Editing a nanobody against an acidic cupin surface

A protein surface that mixes charged and nonpolar groups poses a chemical problem: a binder has to cover the nonpolar parts without stripping water from charges it cannot pair. The target here, an (S)-ureidoglycine aminohydrolase cupin domain-containing protein, presents such a site, with aromatic and aliphatic side chains set among many acidic residues and a few basic ones. All structures and binding effects described here are computed, and none is measured.

Target sequence: MTTPNFLSVDTDSVEPEAGAPAPDRLISGDPKFRTWNVEERDGGLYAGIWESTPGKWRIVYDEWEFCHILSGVSVISEDGGEARTVRAGDSFVLRPGFKGSWEVLETTRKEYVIKL

Starting nanobody: QVQLVESGGGLVQAGGSLRLSCAASGFKSSLGIIGWYRQAPGKQRELVAAIYSGGYTKYGDSVKGRFTISRGNAKNTVYLQMNSLSVEDTAVYYCARIPFFYRGLGDPGDADYWGQGTQVTVSS

Structure prediction before any mutation:
């Protein structure tokens, strides 16, 4: 139940936006995104749930993002750095200036908080 | 049906100002980015400015400090205030909607809806 001062973050409260990586960012596969962007606040604050089917694409971050993986398996690689496998229960932050790739090995769903 | 309609283009002398408007209707999602793009003859279309649903803005390097993107009180209209115009700003200006689902927002990604465009001509 959502009230004026309490907001549940789930897939039932909003319709998802379908998507995919931009064609010039796609590396492999045919990943399909669904995004339930549950909270939007002034000043560029967002919270929600995102899901992608398998595939790999280039990511370039100008935002701060907290991620908590709900299910699936993904590999996040930073240019010039190491690859990191993330699974259900993992939490991490991607900061402005991150450049690399996101590869979904098994359909991945995550909760996120984004600050622009 | 999402619809984007630009207005406010025209002829202006160098050093002058114009304000473009983009009226959006049929928007079902609160998630999104409204951008202004421009395309000069013989050149590729380029991002001029973008405003995110949460109010964050981005600008192309060539327009920083001269152009301001803003959202109207009703949230269905986006404005581009263009000051200190020069001949290099002559182009067709397009309003576009970009879905928020792209990760890595270093650029806003690809637009899925476009307006018809409005001509801006800057005379010297």
């Amino acid at each position: 139940m959502t009230t004026p001062n309490f907001l549940s973050v789930d897939t039932d409260s909003v319709e998802p936006e379908a998507g995919a990586p931009a064609p010039d960012r796609l590396i492999s596969g045919d990943p399909k995104f669904r995004t339930w962007n549950v909270e939007e606040r002034d000043g560029g604050l967002y919270a929600g749930i995102w899901e992608s089917t398998p595939g790999k694409w280039r990511i370039v971050y100008d935002e701060w993002e907290f991620c908590h993986i709900l299910s699936g398996v993904s590999v996040i690689s930073e240019d010039g750095g190491e690859a990191r496998t993330v699974r259900a229960g993992d939490s991490f932050v991607l900061r402005p200036g991150f450049k690399g790739s996101w590869e979904v090995l098994e359909t991945t769903r995550k909760e996120y908080v984004i600050k622009l | 049906q999402v619809q984007l309609v630009e207005s406010g283009g025209g002829l202006v002398q160098a050093g002058g100002s114009l304000r473009l408007s983009c009226a959006a209707s049929g928007f079902k999602s609160s998630l999104g980015i409204i951008g202004w793009y421009r395309q000069a003859p013989g050149k590729q279309r380029e991002l001029v400015a973008a405003i995110y649903s949460g109010g964050y803005t981005k600008y192309g390097d060539s327009v920083k400090g001269r152009f301001t993107i803003s959202r109207g009180n009703a949230k269905n209209t986006v404005y581009l205030q263009m000051n200190s115009l020069s001949v290099e700003d002559t182009a067709v200006y397009y309003c576009a909607r970009i879905p928020f689902f792209y990760r890595g927002l270093g650029d806003p990604g690809d637009a899925d809806y476009w307006g018809q465009g409005t001509q801006v001509t800057v005379s010297s």

In the starting model, the nanobody uses all three of its binding loops. CDR1 hydrogen-bonds to target E17 and E40, CDR2 lies against target Y46, D62 and L116, and CDR3 spreads aromatic side chains over the target's strands and a neighbouring loop. Each trial edits the parent, meaning the best nanobody so far, and edits carry forward only if they improve on it.

Trial 1 combines Y102N and R103Y in CDR3, and predicted affinity is essentially unchanged. Binder position 102 loses its packing on target A20, P21 and A22, while position 103 trades contacts that include a salt bridge with target E65 for packing on W57 and I59. The new packing may offset the losses, or the old contacts may contribute little.

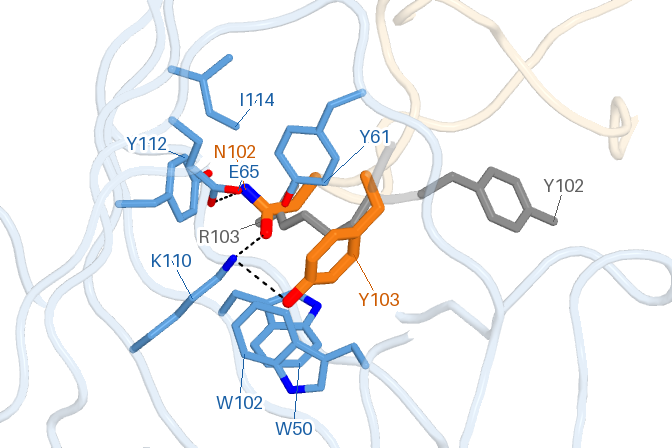
R103Y and Y102N, with old side chains in gray, new ones in orange, and target residues including Y61, E65 and K110 in blue. Only one of the repeated predictions is pictured each time, with dashes for its possible hydrogen bonds; a bond that most other predictions lack is treated as absent in the text.

Trial 2, K58N with F100H, is predicted to bind worse. In the parent, binder K58 pairs with target D62, and binder F100 rests on target N37, Y46 and I114. The variant cannot be placed reliably, and either the lost charge or the more polar ring could be responsible.

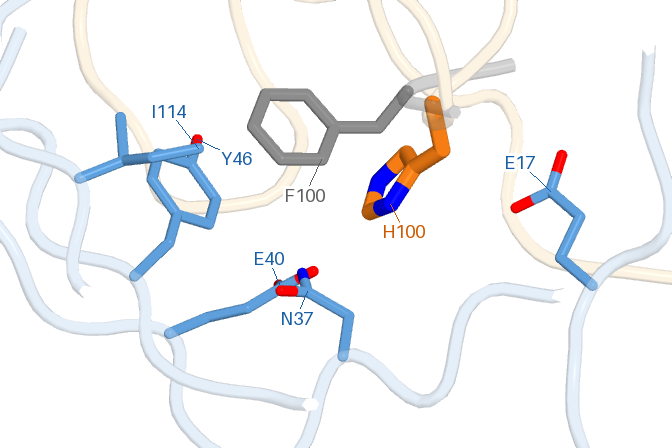
F100H beside target N37, Y46 and I114.

Trial 3 introduces L31W and R103K, leaving the modelled interface about as good as before. Neither side chain at binder position 31 holds a contact. The lysine keeps the salt bridge to target E65 and lies against I59 and Y61, so it appears to substitute adequately for arginine.

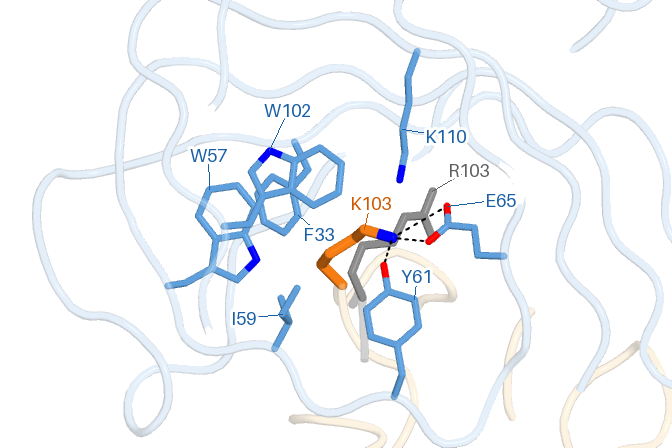
R103K among target I59, Y61, E65 and K110.

With L31N and G54H in trial 4, predicted affinity decreases. The backbone of binder G54 hydrogen-bonds to target G43, G44 and Y46 in the parent, an approach that may leave little room for a side chain. The variant's binding geometry is uncertain, and a role for L31N cannot be excluded.

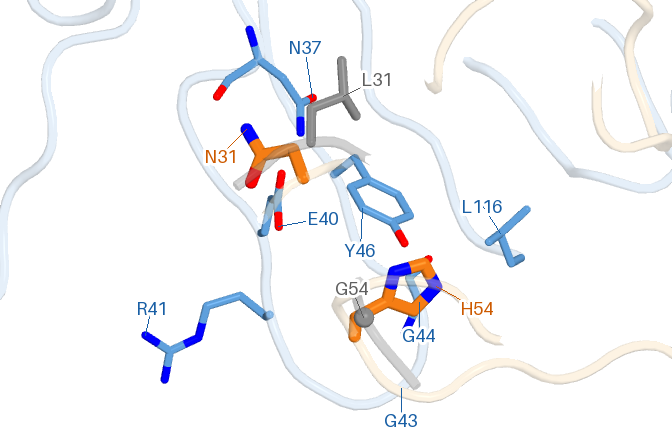
G54H and L31N laid onto the parent's pose, near target E40, G43, G44 and Y46.

Trial 5 makes Y52K and G54N in CDR2, and the pair is expected to hurt. One edit removes a ring that covers target L116, and the other enlarges the closely fitted glycine. No dependable pose emerges to distinguish the two effects.

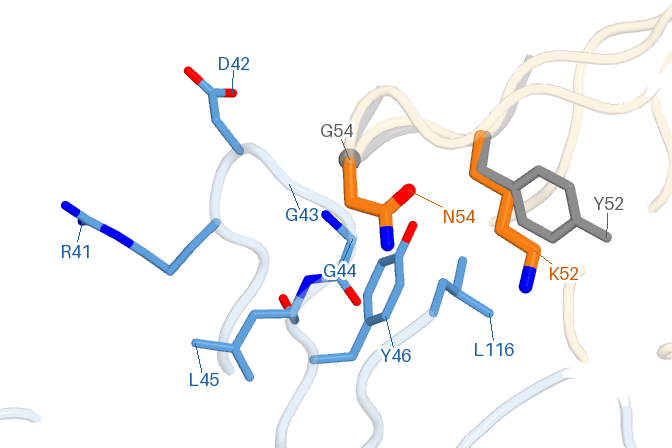
G54N and Y52K laid onto the parent's pose, near target G43, G44, Y46 and L116.

In trial 6, D110L makes no appreciable difference to predicted binding. The aspartate only grazes target A22 and P23, and the leucine only A22. Binder Y56 and R103 gain packing on target G44 and Y61, respectively, without evident benefit.

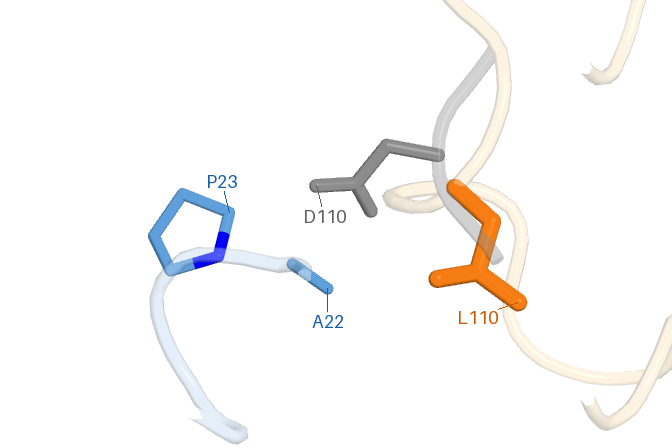
D110L beside target A22 and P23.

Trial 7, Y102D, is predicted to bind about as well as the parent. Packing along target A20 to A22 dwindles to a faint contact with A22, suggesting that this tyrosine contributes less than its contacts imply.

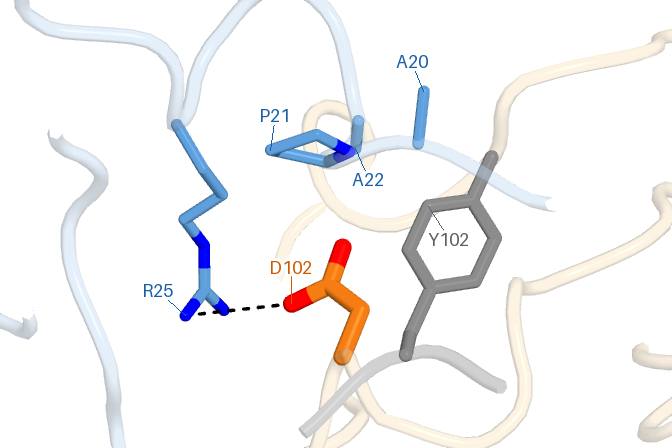
Y102D near target A20, P21, A22 and R25.

Trial 8 makes D107L, and predicted affinity increases. The aspartate just reaches target R25, and the leucine brushes D24 and R25, so direct contacts explain little. Removing a negative charge near an acidic surface may help, although D110L shows that this does not hold everywhere. Binder D112 also ceases to sit near target E17, but that happens without gain in trials 1 and 7. The D107L variant becomes the parent, with some contacts rearranged in its model.

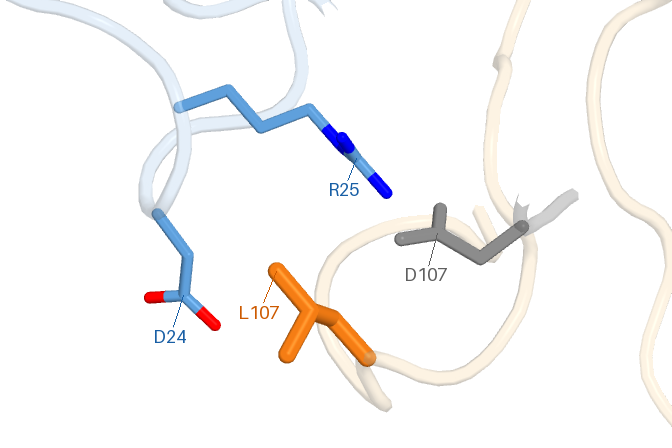
D107L near target D24 and R25, with the old binder laid onto the new pose.

In trial 9, G54Y and F100V make the modelled interface deteriorate sharply. The parent's G54 backbone now bonds to target E40 and Y46, and its F100 covers target N37, Y46, Y112 and I114. Crowding at one position and lost coverage at the other are both plausible, but the variant has no trustworthy pose.

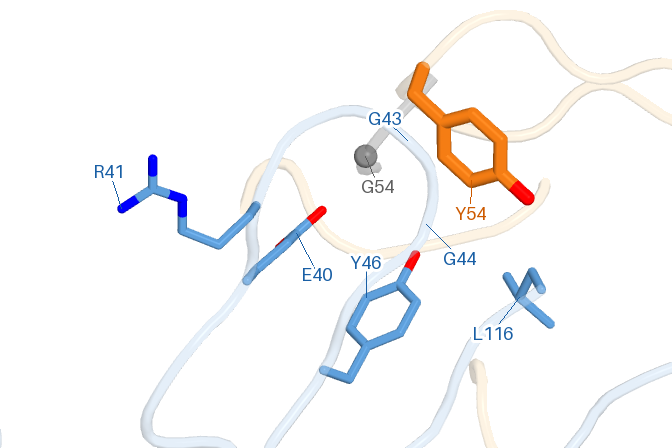
G54Y among target E40, G43, G44 and Y46.

Trial 10 pairs R97H with Y102W and is expected to be neutral. Binder position 97 loses its salt bridge to target E17. The tryptophan extends over target A20 to A22 and F33, and binder L31 gains packing on target E17 and N37, which may compensate.

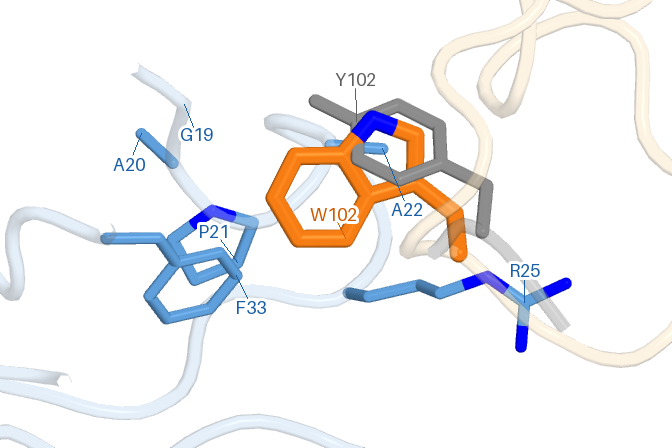
Y102W beside target A20, P21, A22 and F33.

Trial 11, F101K with L107F, is predicted to bind far worse. In this parent, binder F101 lies on target W50, while binder L107 is peripheral. Putting a charge in place of a packed ring is a likely cost, though the edits are not separated and the variant's placement is unresolved.

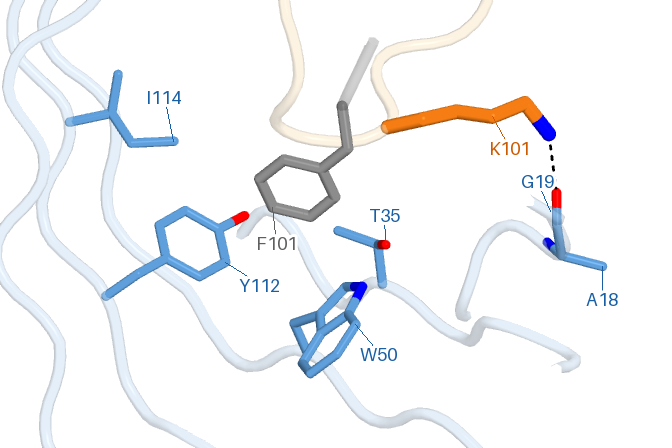
F101K near target T35, W50, Y112 and I114.

Trial 12 changes CDR1 with S30R and L31F, and predicted affinity holds level. Neither original residue has a stable contact in this parent. The phenylalanine settles against target N37 and E40, while the arginine only skims that region, so added contact brings no net gain.

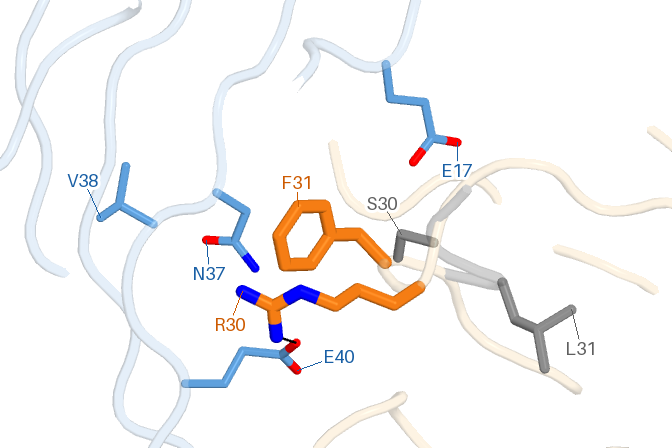
L31F and S30R near target N37, V38 and E40, with the old binder laid onto the new pose.

Trial 13 makes F101D alone, which is expected to hurt. The ring that meets target W50 is gone, and no convincing pose remains. This loss belongs to binder position 101, probably because a short carboxylate is a poor match for a nonpolar patch.

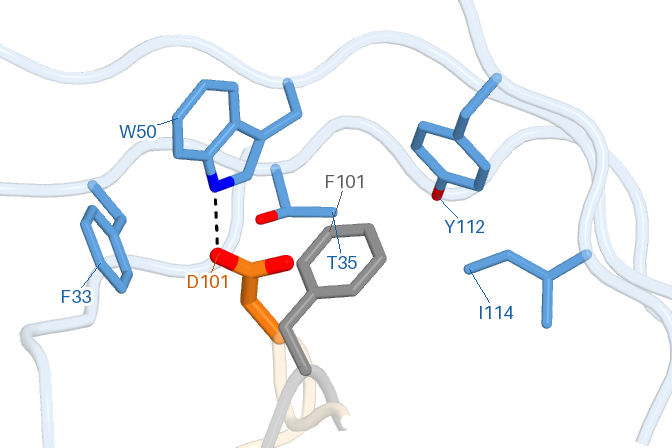
F101D near target F33, T35 and W50.

In trial 14, R103K alone leaves predicted binding much the same. Arginine forms salt bridges with target E63 and E65, whereas lysine keeps the one to E65 and lies along Y61 and E63. The bridge to E63 thus seems dispensable.

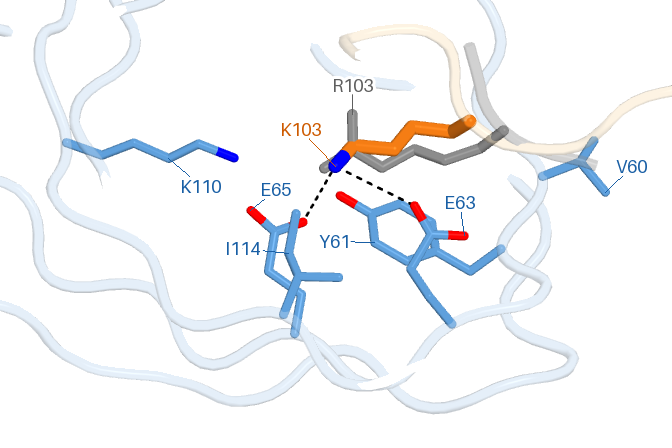
R103K among target Y61, E63, E65 and K110.

Trial 15 combines F100R with L107D, and predicted affinity decreases steeply. A charged side chain replaces the ring on target Y46, Y112 and I114, and the favorable edit of trial 8 is reversed. Both probably contribute, but the complex is too uncertain to read new contacts from.

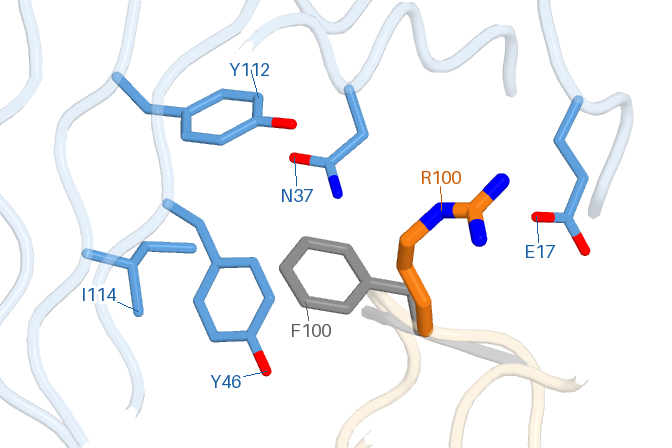
F100R laid onto the parent's pose, near target N37, Y46, Y112 and I114.

With Y102R and L105V in trial 16, the modelled interface improves. At binder position 102, the hydrogen bond to the target backbone moves from A22 to A20, and packing on A22 persists. The valine gives up the leucine's marginal contacts with target R25 and D62, while binder F101 gains packing on target E17 and A18. Added positive charge or a better-seated F101 could explain the gain, but neither edit can be credited alone. Both pass into the new parent.

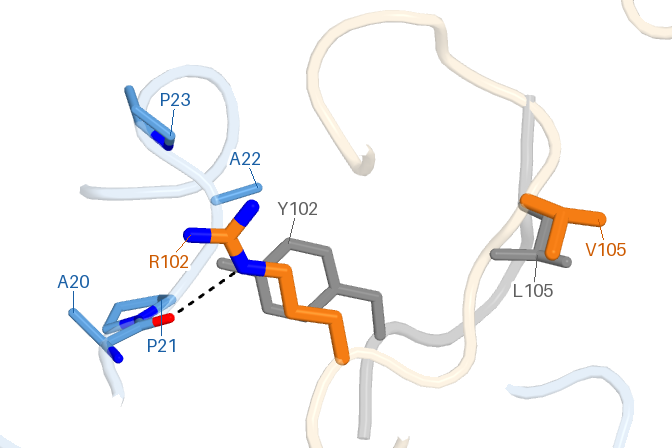
Y102R and L105V with target A20, P21, A22 and P23.

Trial 17, Y52H with G109A, is predicted to bind worse. Histidine still contacts target L116, and alanine turns a glancing approach to target D24 into packing. These contacts do not account for the decline, although a smaller, more polar ring may cover L116 less well.

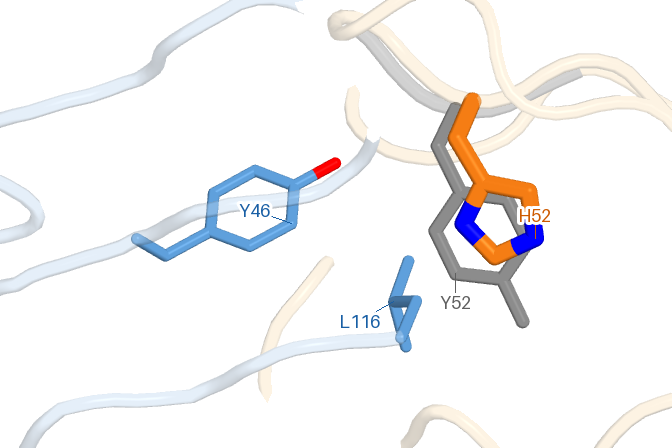
Y52H beside target Y46 and L116.

Trial 18 introduces Y56F and F101K, and the modelled interface deteriorates. Binder position 56 stays on target L116. At position 101, packing on target E17, A18, G19 and F33 gives way to a lysine lying among target T35, W50, Y112 and I114. It pairs with target E65 but also approaches K110, so burial and repulsion may outweigh the salt bridge.

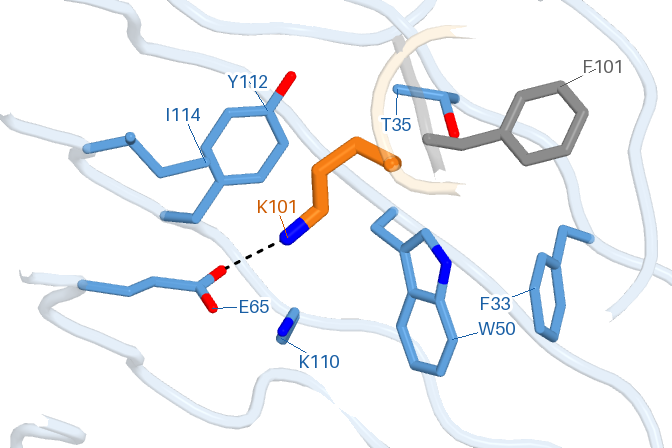
F101K among target W50, E65, K110 and Y112.

Trial 19 makes S30R and G106L, and predicted affinity increases greatly. Where the serine hardly reaches target E40, the arginine forms a salt bridge with it and hydrogen-bonds to the backbone of target N37. Binder position 106 has no lasting contact before or after, but neighbouring V105 gains packing on target V60, perhaps through a change in loop shape. S30R brings no gain alongside L31F in trial 12, so its value may depend on context, or G106L may supply much of the benefit. Both edits are kept.

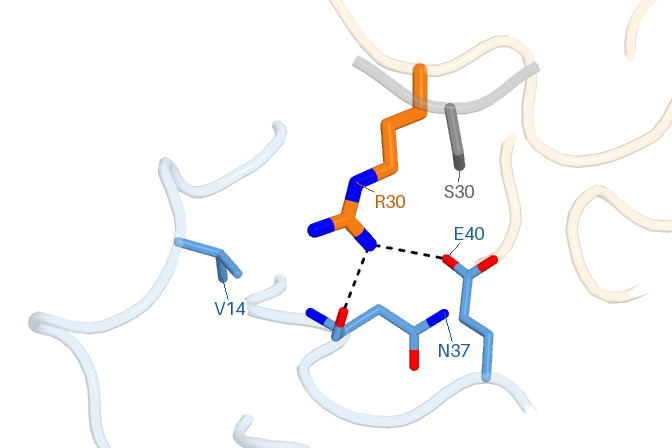
S30R near target V14, N37 and E40.

The best design overall carries S30R, Y102R, L105V, G106L and D107L. It is predicted to bind far better than the starting nanobody, and its interface is modelled with confidence.

Final nanobody: QVQLVESGGGLVQAGGSLRLSCAASGFKSRLGIIGWYRQAPGKQRELVAAIYSGGYTKYGDSVKGRFTISRGNAKNTVYLQMNSLSVEDTAVYYCARIPFFRRGVLLPGDADYWGQGTQVTVSS

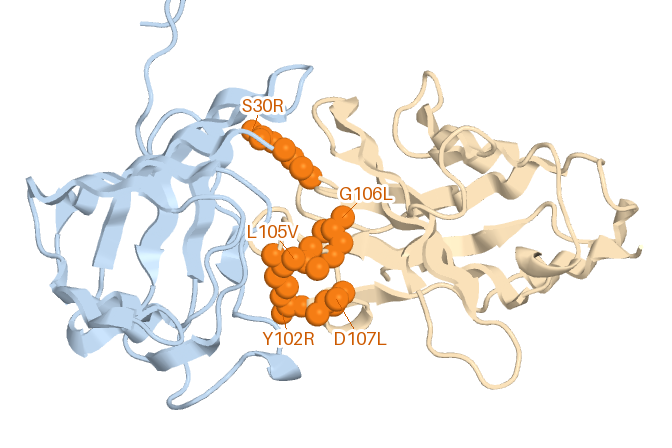
The whole final complex, with the target in pale blue, the binder in pale orange and side chains that differ from the start as orange spheres.

For this target, the predictions favor an aromatic core bordered by complementary charges. Binder F100 covers target N37, Y46, Y112 and I114, and binder F101 covers target E17 to G19, F33 and T35. In CDR2, they favor keeping Y52 and Y56 against target L116, and glycine at binder position 54. Around this core, binder R30, K58 and R97 pair with target E40, D62 and E17, respectively, and binder R103 pairs with target E63 and E65. Binder positions 102 and 103 tolerate varied side chains, and leucine is preferred to aspartate at 107, next to the retained V105 and L106.

The changes to avoid, on these predictions, are charged residues at binder position 101, smaller or more polar replacements at 100 and 52, and any side chain added at 54. Of these, only F101D is tested alone, so the others rest on paired edits. Positive charge appears most useful where it meets acidic residues at the rim and leaves the aromatic core intact.